# A nanobody on the loops of a helix-turn-helix protein

The surface this nanobody covers is made of loops, where acidic side chains and exposed backbone lie among small hydrophobic patches. It belongs to the target, a helix-turn-helix DNA binding domain protein.

Target sequence: MSERNKAMYLSRGQVAERLGVQQGALSNYKLPEPDAIIGPLNADGTVPRGTTRGWLPETIDEWHARRPGHGGRPRKHTS

Starting nanobody: EVQLVESGGGLVQPGGSLRLSCAASGYTGRFFYNGWYRQAPGKGREFVAAIYGIDITKYADSVKGRFTISRDNSKNTVYLQMNSLRAEDTAVYYCAAGPFSGGLDYYWGQGTQVTVSS

Structure prediction before any mutation:
Amino acid sequence: MSERNKAMYLSRGQVAERLGVQQGALSNYKLPEPDAIIGPLNADGTVPRGTTRGWLPETIDEWHARRPGHGGRPRKHTS
Amino acid sequence: EVQLVESGGGLVQPGGSLRLSCAASGYTGRFFYNGWYRQAPGKGREFVAAIYGIDITKYADSVKGRFTISRDNSKNTVYLQMNSLRAEDTAVYYCAAGPFSGGLDYYWGQGTQVTVSS
């Protein structure tokens, strides 16, 4: 039987802090899928609008390590 | 290019068990949400069970205690163990999967028939 560990999830603001960016700059990032949400699903099985998200630090670190420096490929309109 | 394929349906007597599987292909990474829905003849599609995030589960009241959802994120496969089956569980069962984003539709499978008949 596996040992259970307490999980500490990062909020969006804590993700920004971990990445060393201002929270407003996170809108320029496509963050990975969250590991957790706060609160239950709707009765029809959907995720409620505005639900608070949480990420494991490992999820953020692994995602960040797989991304190249983000200044190298701006996504402008096609020209 | 994402495809969900259900399997494990069939004909079973009341009180019996079936295990449904739903395998995803064409998606890189893991889904935040996996769910099972069902549709009986002449009825709308109804929620059965969901597993999401770090495997938090939710069940419809009609199946609590009889059905168990689980998943294997390394295989992008979700399961529904159905025990103590009843005639009213007869339906086409659909799996659903998707990202966290609540404004996006789920990906859906094409369904697997479960028939509970004496």

Both chains are numbered sequentially, without an antibody numbering scheme. The structures, and every verdict on whether binding rises, falls or holds, come from computation rather than measurement.

At the outset, the binder's Arg30 forms a salt bridge with the target's Asp35. Binder Phe32, Tyr52 and Phe100 gather around target Ile37, while the framework's Tyr37 and Phe47 meet target Asp44. Each step applies mutations to the parent sequence, the best nanobody so far, and is judged against it. The mutations come in pairs, so their separate effects usually remain uncertain.

## CDR1 and CDR2 along the target's Pro34 to Leu41

Step 1, p.Arg30His + p.Phe32Tyr, weakens predicted binding. The variant cannot be placed reliably, so only the parent's contacts offer clues. Histidine is shorter than arginine and usually neutral, a poor substitute in the salt bridge to target Asp35. Tyrosine adds a hydroxyl to a ring that lies against the target's nonpolar Pro34 and Ile37.

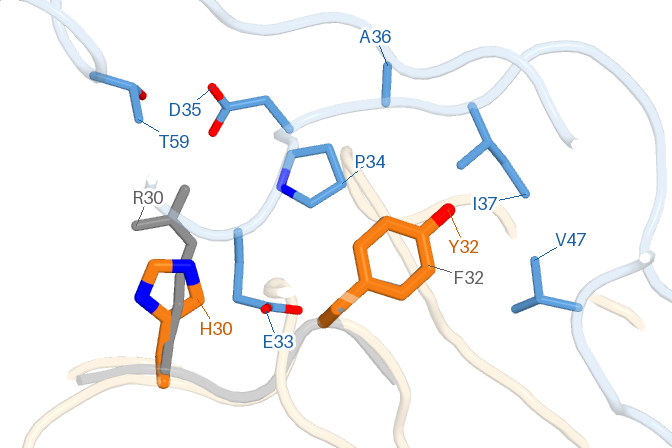
p.Arg30His + p.Phe32Tyr overlaid on the parent's pose near target Pro34, Asp35 and Ile37, with old side chains gray, new ones orange and target residues blue. Here and below, any dashes link polar atoms that lie close in one sampled model; only those that persist from model to model count as bonds in the text.

In step 2, p.Ile54Phe + p.Tyr106Asp, predicted affinity decreases. Binder Ile54 rests on target Asp35, and their backbones share a hydrogen bond that a bulky ring might disturb. Binder Tyr106 only grazes target residues 45 to 47, but aspartate would put a charge there. With no dependable pose, both explanations are tentative.

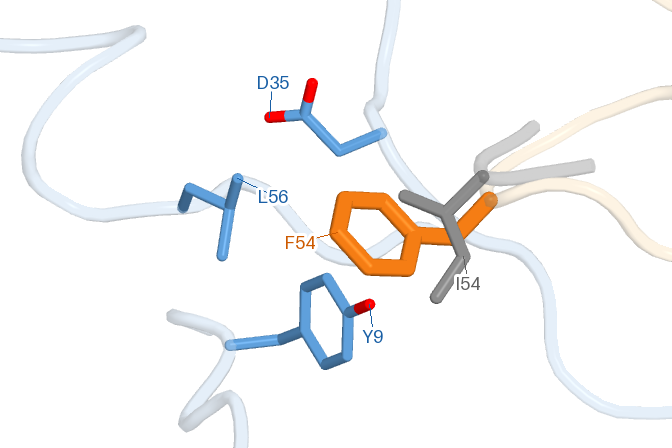
p.Ile54Phe overlaid on the parent's pose beside target Tyr9, Asp35 and Leu56.

Step 3 introduces p.Tyr52Glu + p.Gly102Gln, and predicted binding is weaker. The new arrangement is uncertain. In the parent, binder Gly102 has no consistent partner, whereas Tyr52 covers target Ile37 and Leu41. Trading that ring for a carboxylate beside hydrophobic side chains is a plausible cost.

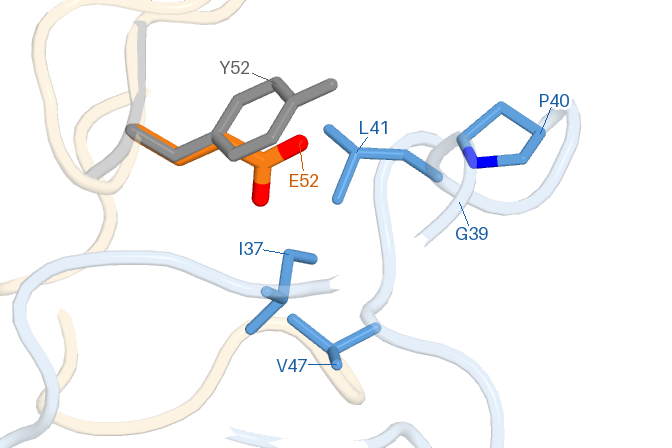
p.Tyr52Glu overlaid on the parent's pose near target Ile37 and Leu41.

## Binder position 54 and CDR3

With p.Ile54His + p.Gly103Glu in step 4, predicted affinity increases. Binder His54 keeps the backbone bond and packing with target Asp35 and also reaches target Leu56. Where glycine had no partner, binder Glu103 brushes target Arg49, a favorable pairing of charges although no salt bridge appears. Binder Tyr106 also gains a hydrogen bond to the backbone of target Val47. Both mutations enter the parent sequence.

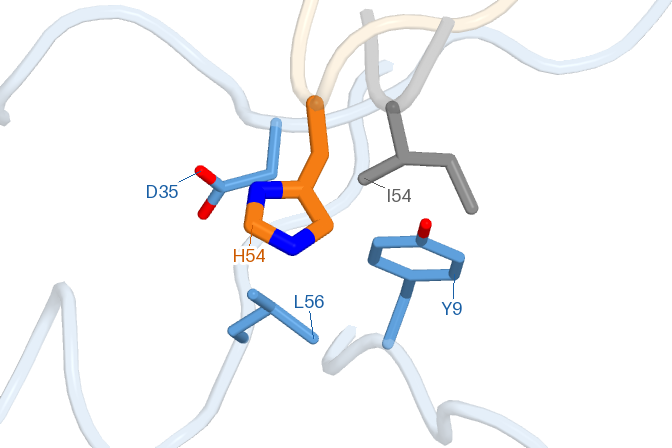
p.Ile54His beside target Tyr9, Asp35 and Leu56.

Step 5, p.His54Ile + p.Phe100Val, strengthens predicted binding and is carried forward. The restored Ile54 still holds target Asp35 and leans on target Tyr9 in place of Leu56. Binder Val100 retains the backbone bond to target Glu33 and packing with Pro34 and Arg53, but gives up the target's Ile37, Val47 and Thr51. Meanwhile, binder Arg30 bonds to the backbone of target Pro34, and binder Phe32 meets target Ala36. A closer fit of CDR1 may outweigh the lost packing.

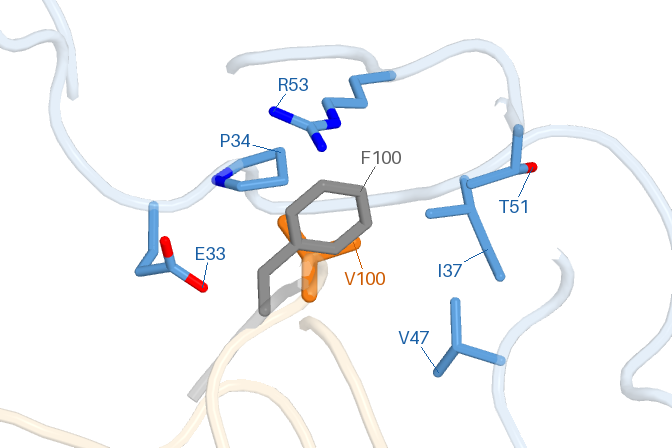
p.Phe100Val among target Glu33, Pro34, Ile37, Val47 and Arg53.

Predicted binding is much weaker after step 6, p.Ser101Trp + p.Tyr106His, which yields no trustworthy pose. Binder Ser101 lightly touches target Arg53, and tryptophan may be too large for that spot. Histidine is shorter than Tyr106 and probably cannot reproduce both its packing on target Thr46 and its bond to the target's Val47 backbone.

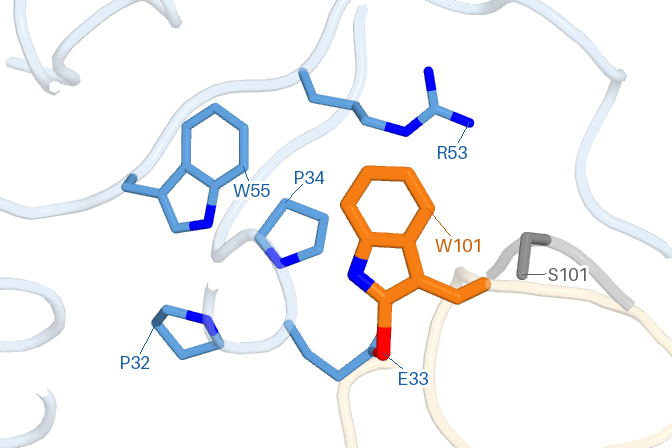
p.Ser101Trp near target Glu33, Pro34, Arg53 and Trp55.

For step 7, p.Ala50Gly + p.Leu104Pro, predicted affinity decreases. Binder position 50 loses its faint contact with target Leu41 and Gly45, while position 104 has no steady partner before or after. The neighbors shift: binder Tyr52 leaves target Ile37 and takes over the bond to the target's Gly45 backbone from binder Tyr33, which also leaves target Val47. Even residues that hardly touch the target may help position those that do.

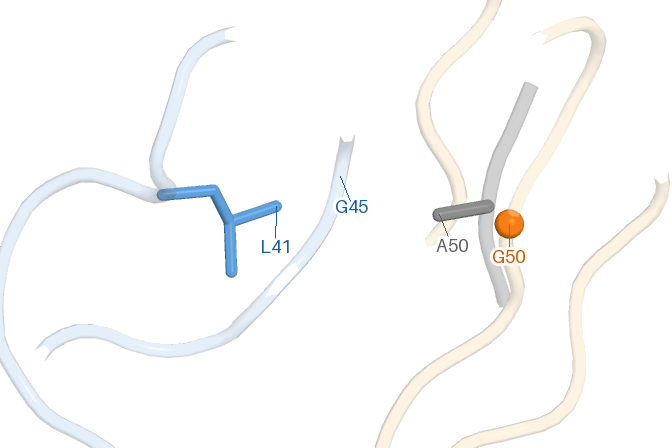
p.Ala50Gly beside target Leu41 and Gly45.

Step 8 brings p.Ile54Met + p.Tyr106Met and weaker predicted binding. Binder Met54 still rests on target Asp35 but loses the backbone bond and the contact with target Tyr9. Binder Met106 merely skims target Thr46 and has no hydroxyl to offer target Val47. Binder Arg30 loses its salt bridge and its bond to target Pro34, and binder Glu103 leaves target Arg49, suggesting a widespread loosening.

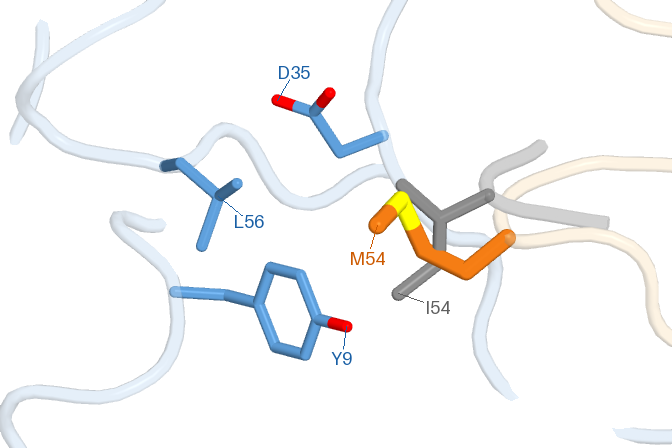
p.Ile54Met near target Tyr9, Asp35 and Leu56.

## Around the target's Glu33 and Leu41

Step 9 is p.Tyr33Leu + p.Pro99Arg, and predicted affinity increases. Binder position 33 exchanges its contacts with target Gly45 and Val47 for hydrophobic packing on target Leu41. Binder Arg99 lies against target Glu33, which proline only grazed; the charges are complementary, though no salt bridge is modelled. Binder Val100 now touches target Val47 and swaps its packing on target Arg53 for a hydrogen bond from its own backbone. Binder Ser101 bonds to the backbone of target Leu31. The parent sequence takes both mutations.

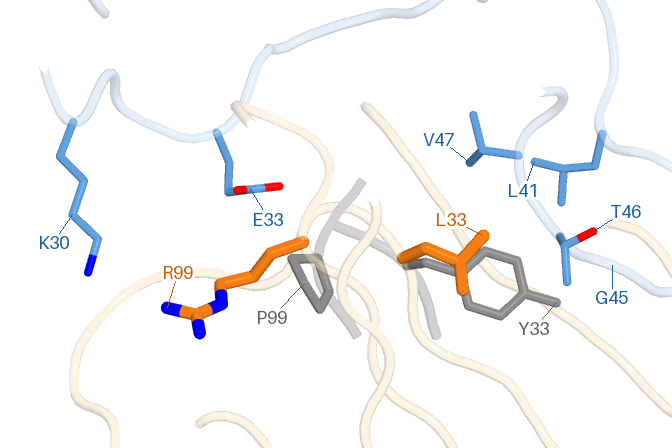
p.Tyr33Leu + p.Pro99Arg with target Glu33, Leu41, Gly45 and Val47.

In step 10, p.Ile54Tyr + p.Val100Tyr, predicted affinity decreases sharply, and the pose is unresolved. Binder Ile54 is now only lightly against target Tyr9 and Asp35, yet a large ring may still fit badly, as suspected in step 2. Position 100 has already held phenylalanine, so any difficulty beside target Pro34 and Val47 more likely comes from the hydroxyl than the ring.

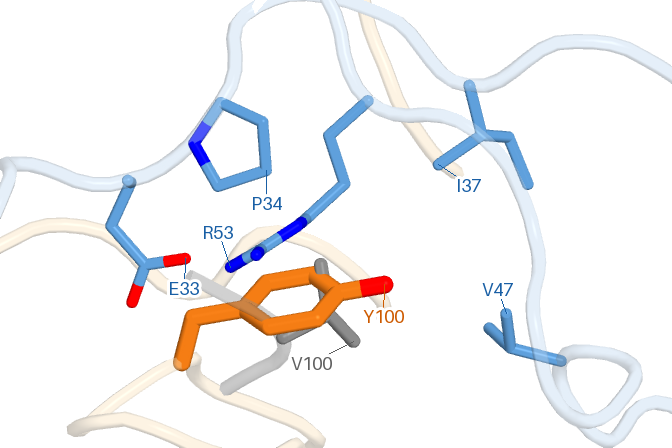
p.Val100Tyr among target Glu33, Pro34, Val47 and Arg53.

The pair in step 11, p.Arg99Asn + p.Ser101Gly, makes predicted binding far weaker. Binder Asn99 still touches target Glu33 but carries no positive charge. Binder Gly101 loses serine's hydrogen bonds to target Leu31 and Glu33, and the backbones of binder Val100 and Gly102 release target Arg53. Renewed packing on target Arg49 and Arg53 apparently cannot replace this polar network.

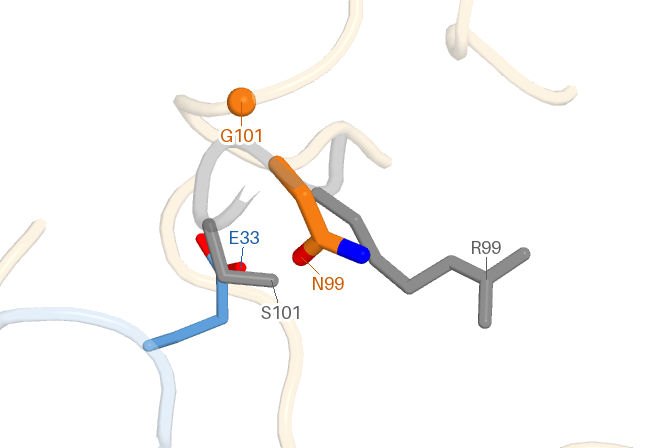
p.Arg99Asn + p.Ser101Gly at target Glu33, with the old binder overlaid on the new pose.

Step 12, p.Leu33Tyr + p.Arg99Gly, also brings a large decrease in predicted affinity. Binder Tyr33 recovers its old contacts with target Gly45 and Val47 at the expense of Leu41, while binder Gly99 scarcely touches target Glu33. Backbone bonds from binder Val100 to target Arg53 and from binder Ser101 to target Glu33 disappear, as does the bond to target Leu31. Together with step 11, this suggests that Arg99 helps organize CDR3, though neither step isolates it.

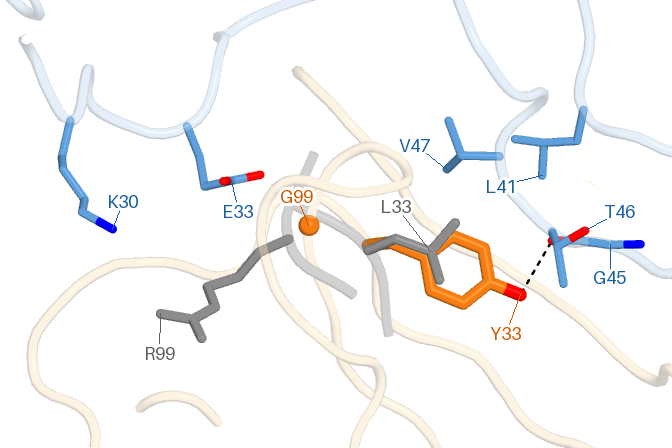
p.Leu33Tyr + p.Arg99Gly near target Glu33, Leu41, Gly45 and Val47.

After step 13, p.Tyr52Ser + p.Leu104Gln, predicted binding is much weaker. No reliable complex emerges, but both mutations remove hydrophobic surface. Serine is too small to span target Ile37 and Leu41 as binder Tyr52 does. Glutamine puts a polar amide where binder Leu104 has come to rest on target Val47.

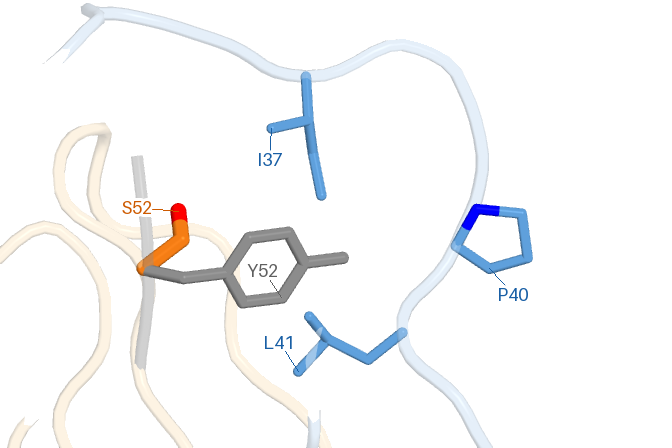
p.Tyr52Ser overlaid on the parent's pose beside target Ile37, Pro40 and Leu41.

With step 14, p.Gly53Asn + p.Lys58Trp, predicted affinity decreases steeply, and the binder's placement is uncertain. Binder Gly53 sits just against target Asp35, where a side chain could crowd the contact or strain the CDR2 turn. The slender Lys58 lies along target Leu41 and Ala43, a fit that rigid tryptophan may not match.

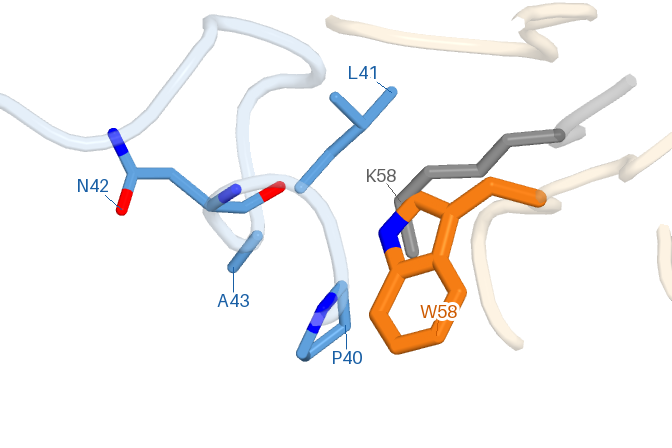
p.Lys58Trp near target Pro40, Leu41, Asn42 and Ala43.

Step 15 makes p.Val100Phe + p.Asp105Asn, and predicted binding is stronger. Binder Phe100 keeps the backbone bond to target Glu33 and packs against the target's Glu33, Pro34 and Arg53. Binder Phe32 gains a backbone bond to target Glu33, binder Ile54 reaches target Leu56, and binder Glu103 returns to target Arg49, although binder Ser101 loses its bonds to target Leu31 and Glu33. Position 105 has no steady contact in either form, so any benefit from removing its charge is probably indirect. Both mutations are kept. Since step 5 made the opposite swap at position 100, the preferred size there may depend on the surrounding residues.

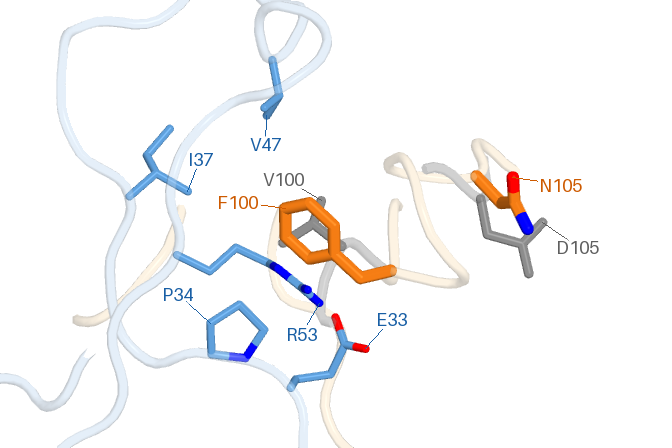
p.Val100Phe + p.Asp105Asn, with target Glu33, Pro34, Ile37, Val47 and Arg53.

## From the target's Ile37 to its Gly50

Step 16, p.Tyr52Arg + p.Lys58Arg, weakens predicted binding greatly and leaves the pose in doubt. Both binder positions rest on target Leu41, with Tyr52 also covering target Ile37 and Lys58 target Ala43. Arginine preserves the charge at 58 but adds one at 52. As with glutamate and serine, losing the aromatic face at 52 is a likely problem.

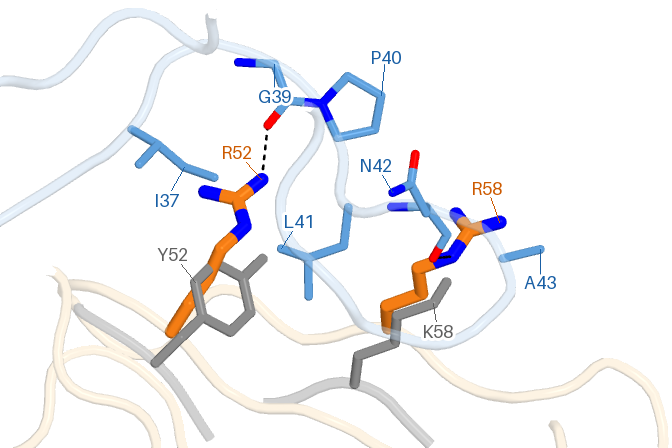
p.Tyr52Arg + p.Lys58Arg beside target Ile37, Leu41 and Ala43.

In step 17, p.Phe31Tyr + p.Gly98Pro, predicted affinity decreases markedly. Both original residues only brush target Glu33 and the variant has no dependable pose, so contacts do not explain the result. Proline might restrict the backbone at the base of CDR3.

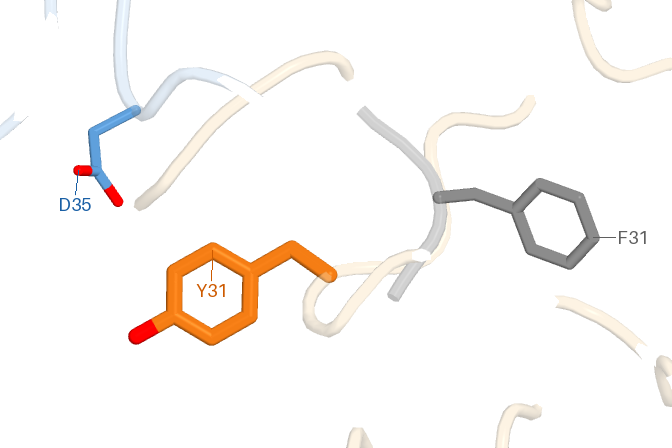
p.Phe31Tyr overlaid on the parent's pose near target Asp35.

Predicted binding is weaker with step 18, p.Ile54Met + p.Glu103Tyr. This time binder Met54 preserves isoleucine's contacts with target Tyr9, Asp35 and Leu56, including the backbone bond. Binder Tyr103, however, loses glutamate's packing on target Arg49 and its bond to the backbone of target Gly50. That points to position 103, although methionine is not tested alone.

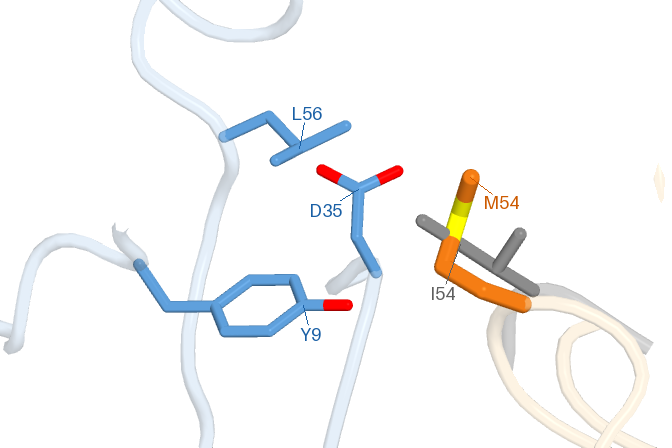
p.Ile54Met against target Tyr9, Asp35 and Leu56.

Step 19 combines p.Leu104Ile + p.Tyr106Ser, and predicted affinity decreases substantially, with no convincing pose. Isoleucine stays hydrophobic but branches closer to the backbone, which may alter the fit on target Val47. Serine keeps a hydroxyl, yet probably lacks the reach that lets binder Tyr106 cover target Thr46 and bond to the target's Val47 backbone.

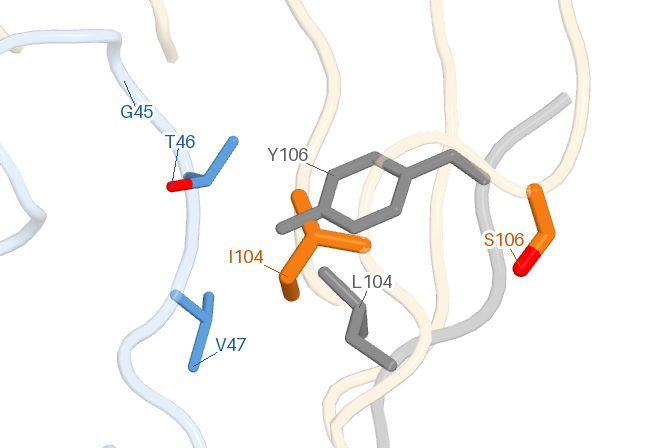
p.Leu104Ile + p.Tyr106Ser overlaid on the parent's pose near target Gly45, Thr46 and Val47.

## The interface as a whole

The best design is the parent sequence from step 15: EVQLVESGGGLVQPGGSLRLSCAASGYTGRFFLNGWYRQAPGKGREFVAAIYGIDITKYADSVKGRFTISRDNSKNTVYLQMNSLRAEDTAVYYCAAGRFSGELNYYWGQGTQVTVSS

It differs from the start by p.Tyr33Leu + p.Pro99Arg + p.Gly103Glu + p.Asp105Asn. Its predicted binding is far stronger, and its modelled interface is moderately confident.

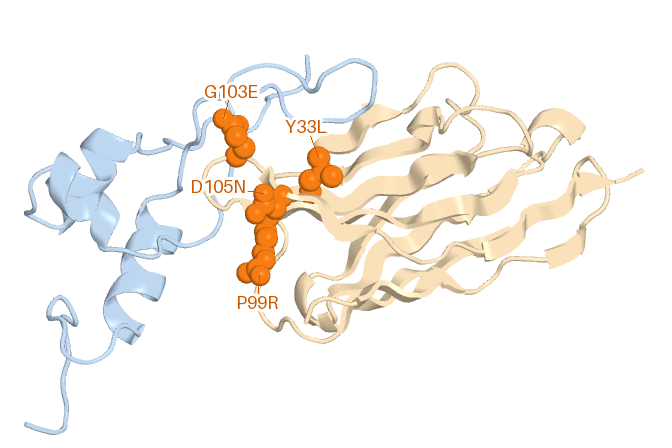
The final complex, with the target pale blue, the binder pale orange and side chains that differ from the start as orange spheres.

The predictions favor a binder that meets this target's charged residues with opposite charges: Arg30 at the target's Asp35, Arg99 beside its Glu33 and Glu103 beside its Arg49. Between them, they favor hydrophobic cover, with binder Phe32 and Phe100 on target Pro34, binder Tyr52 and Leu33 on the Ile37 and Leu41 patch, and binder Leu104 on target Val47. Binder position 54 suits a medium-sized side chain such as isoleucine that preserves the backbone bond to target Asp35, and position 58 suits lysine. The target's exposed backbone calls for hydrogen-bond partners with reach, supplied by binder Tyr106 at target Val47 and framework Tyr37 at target Asp44.

With the caution that every mutation came with a partner, the predictions argue against charged or small residues at binder position 52, replacing Tyr106, and removing the charges at 30, 99 or 103. They also disfavor large rings at 54, 58 or 101, added hydroxyls at 32 or 100, and proline at 98 or 104.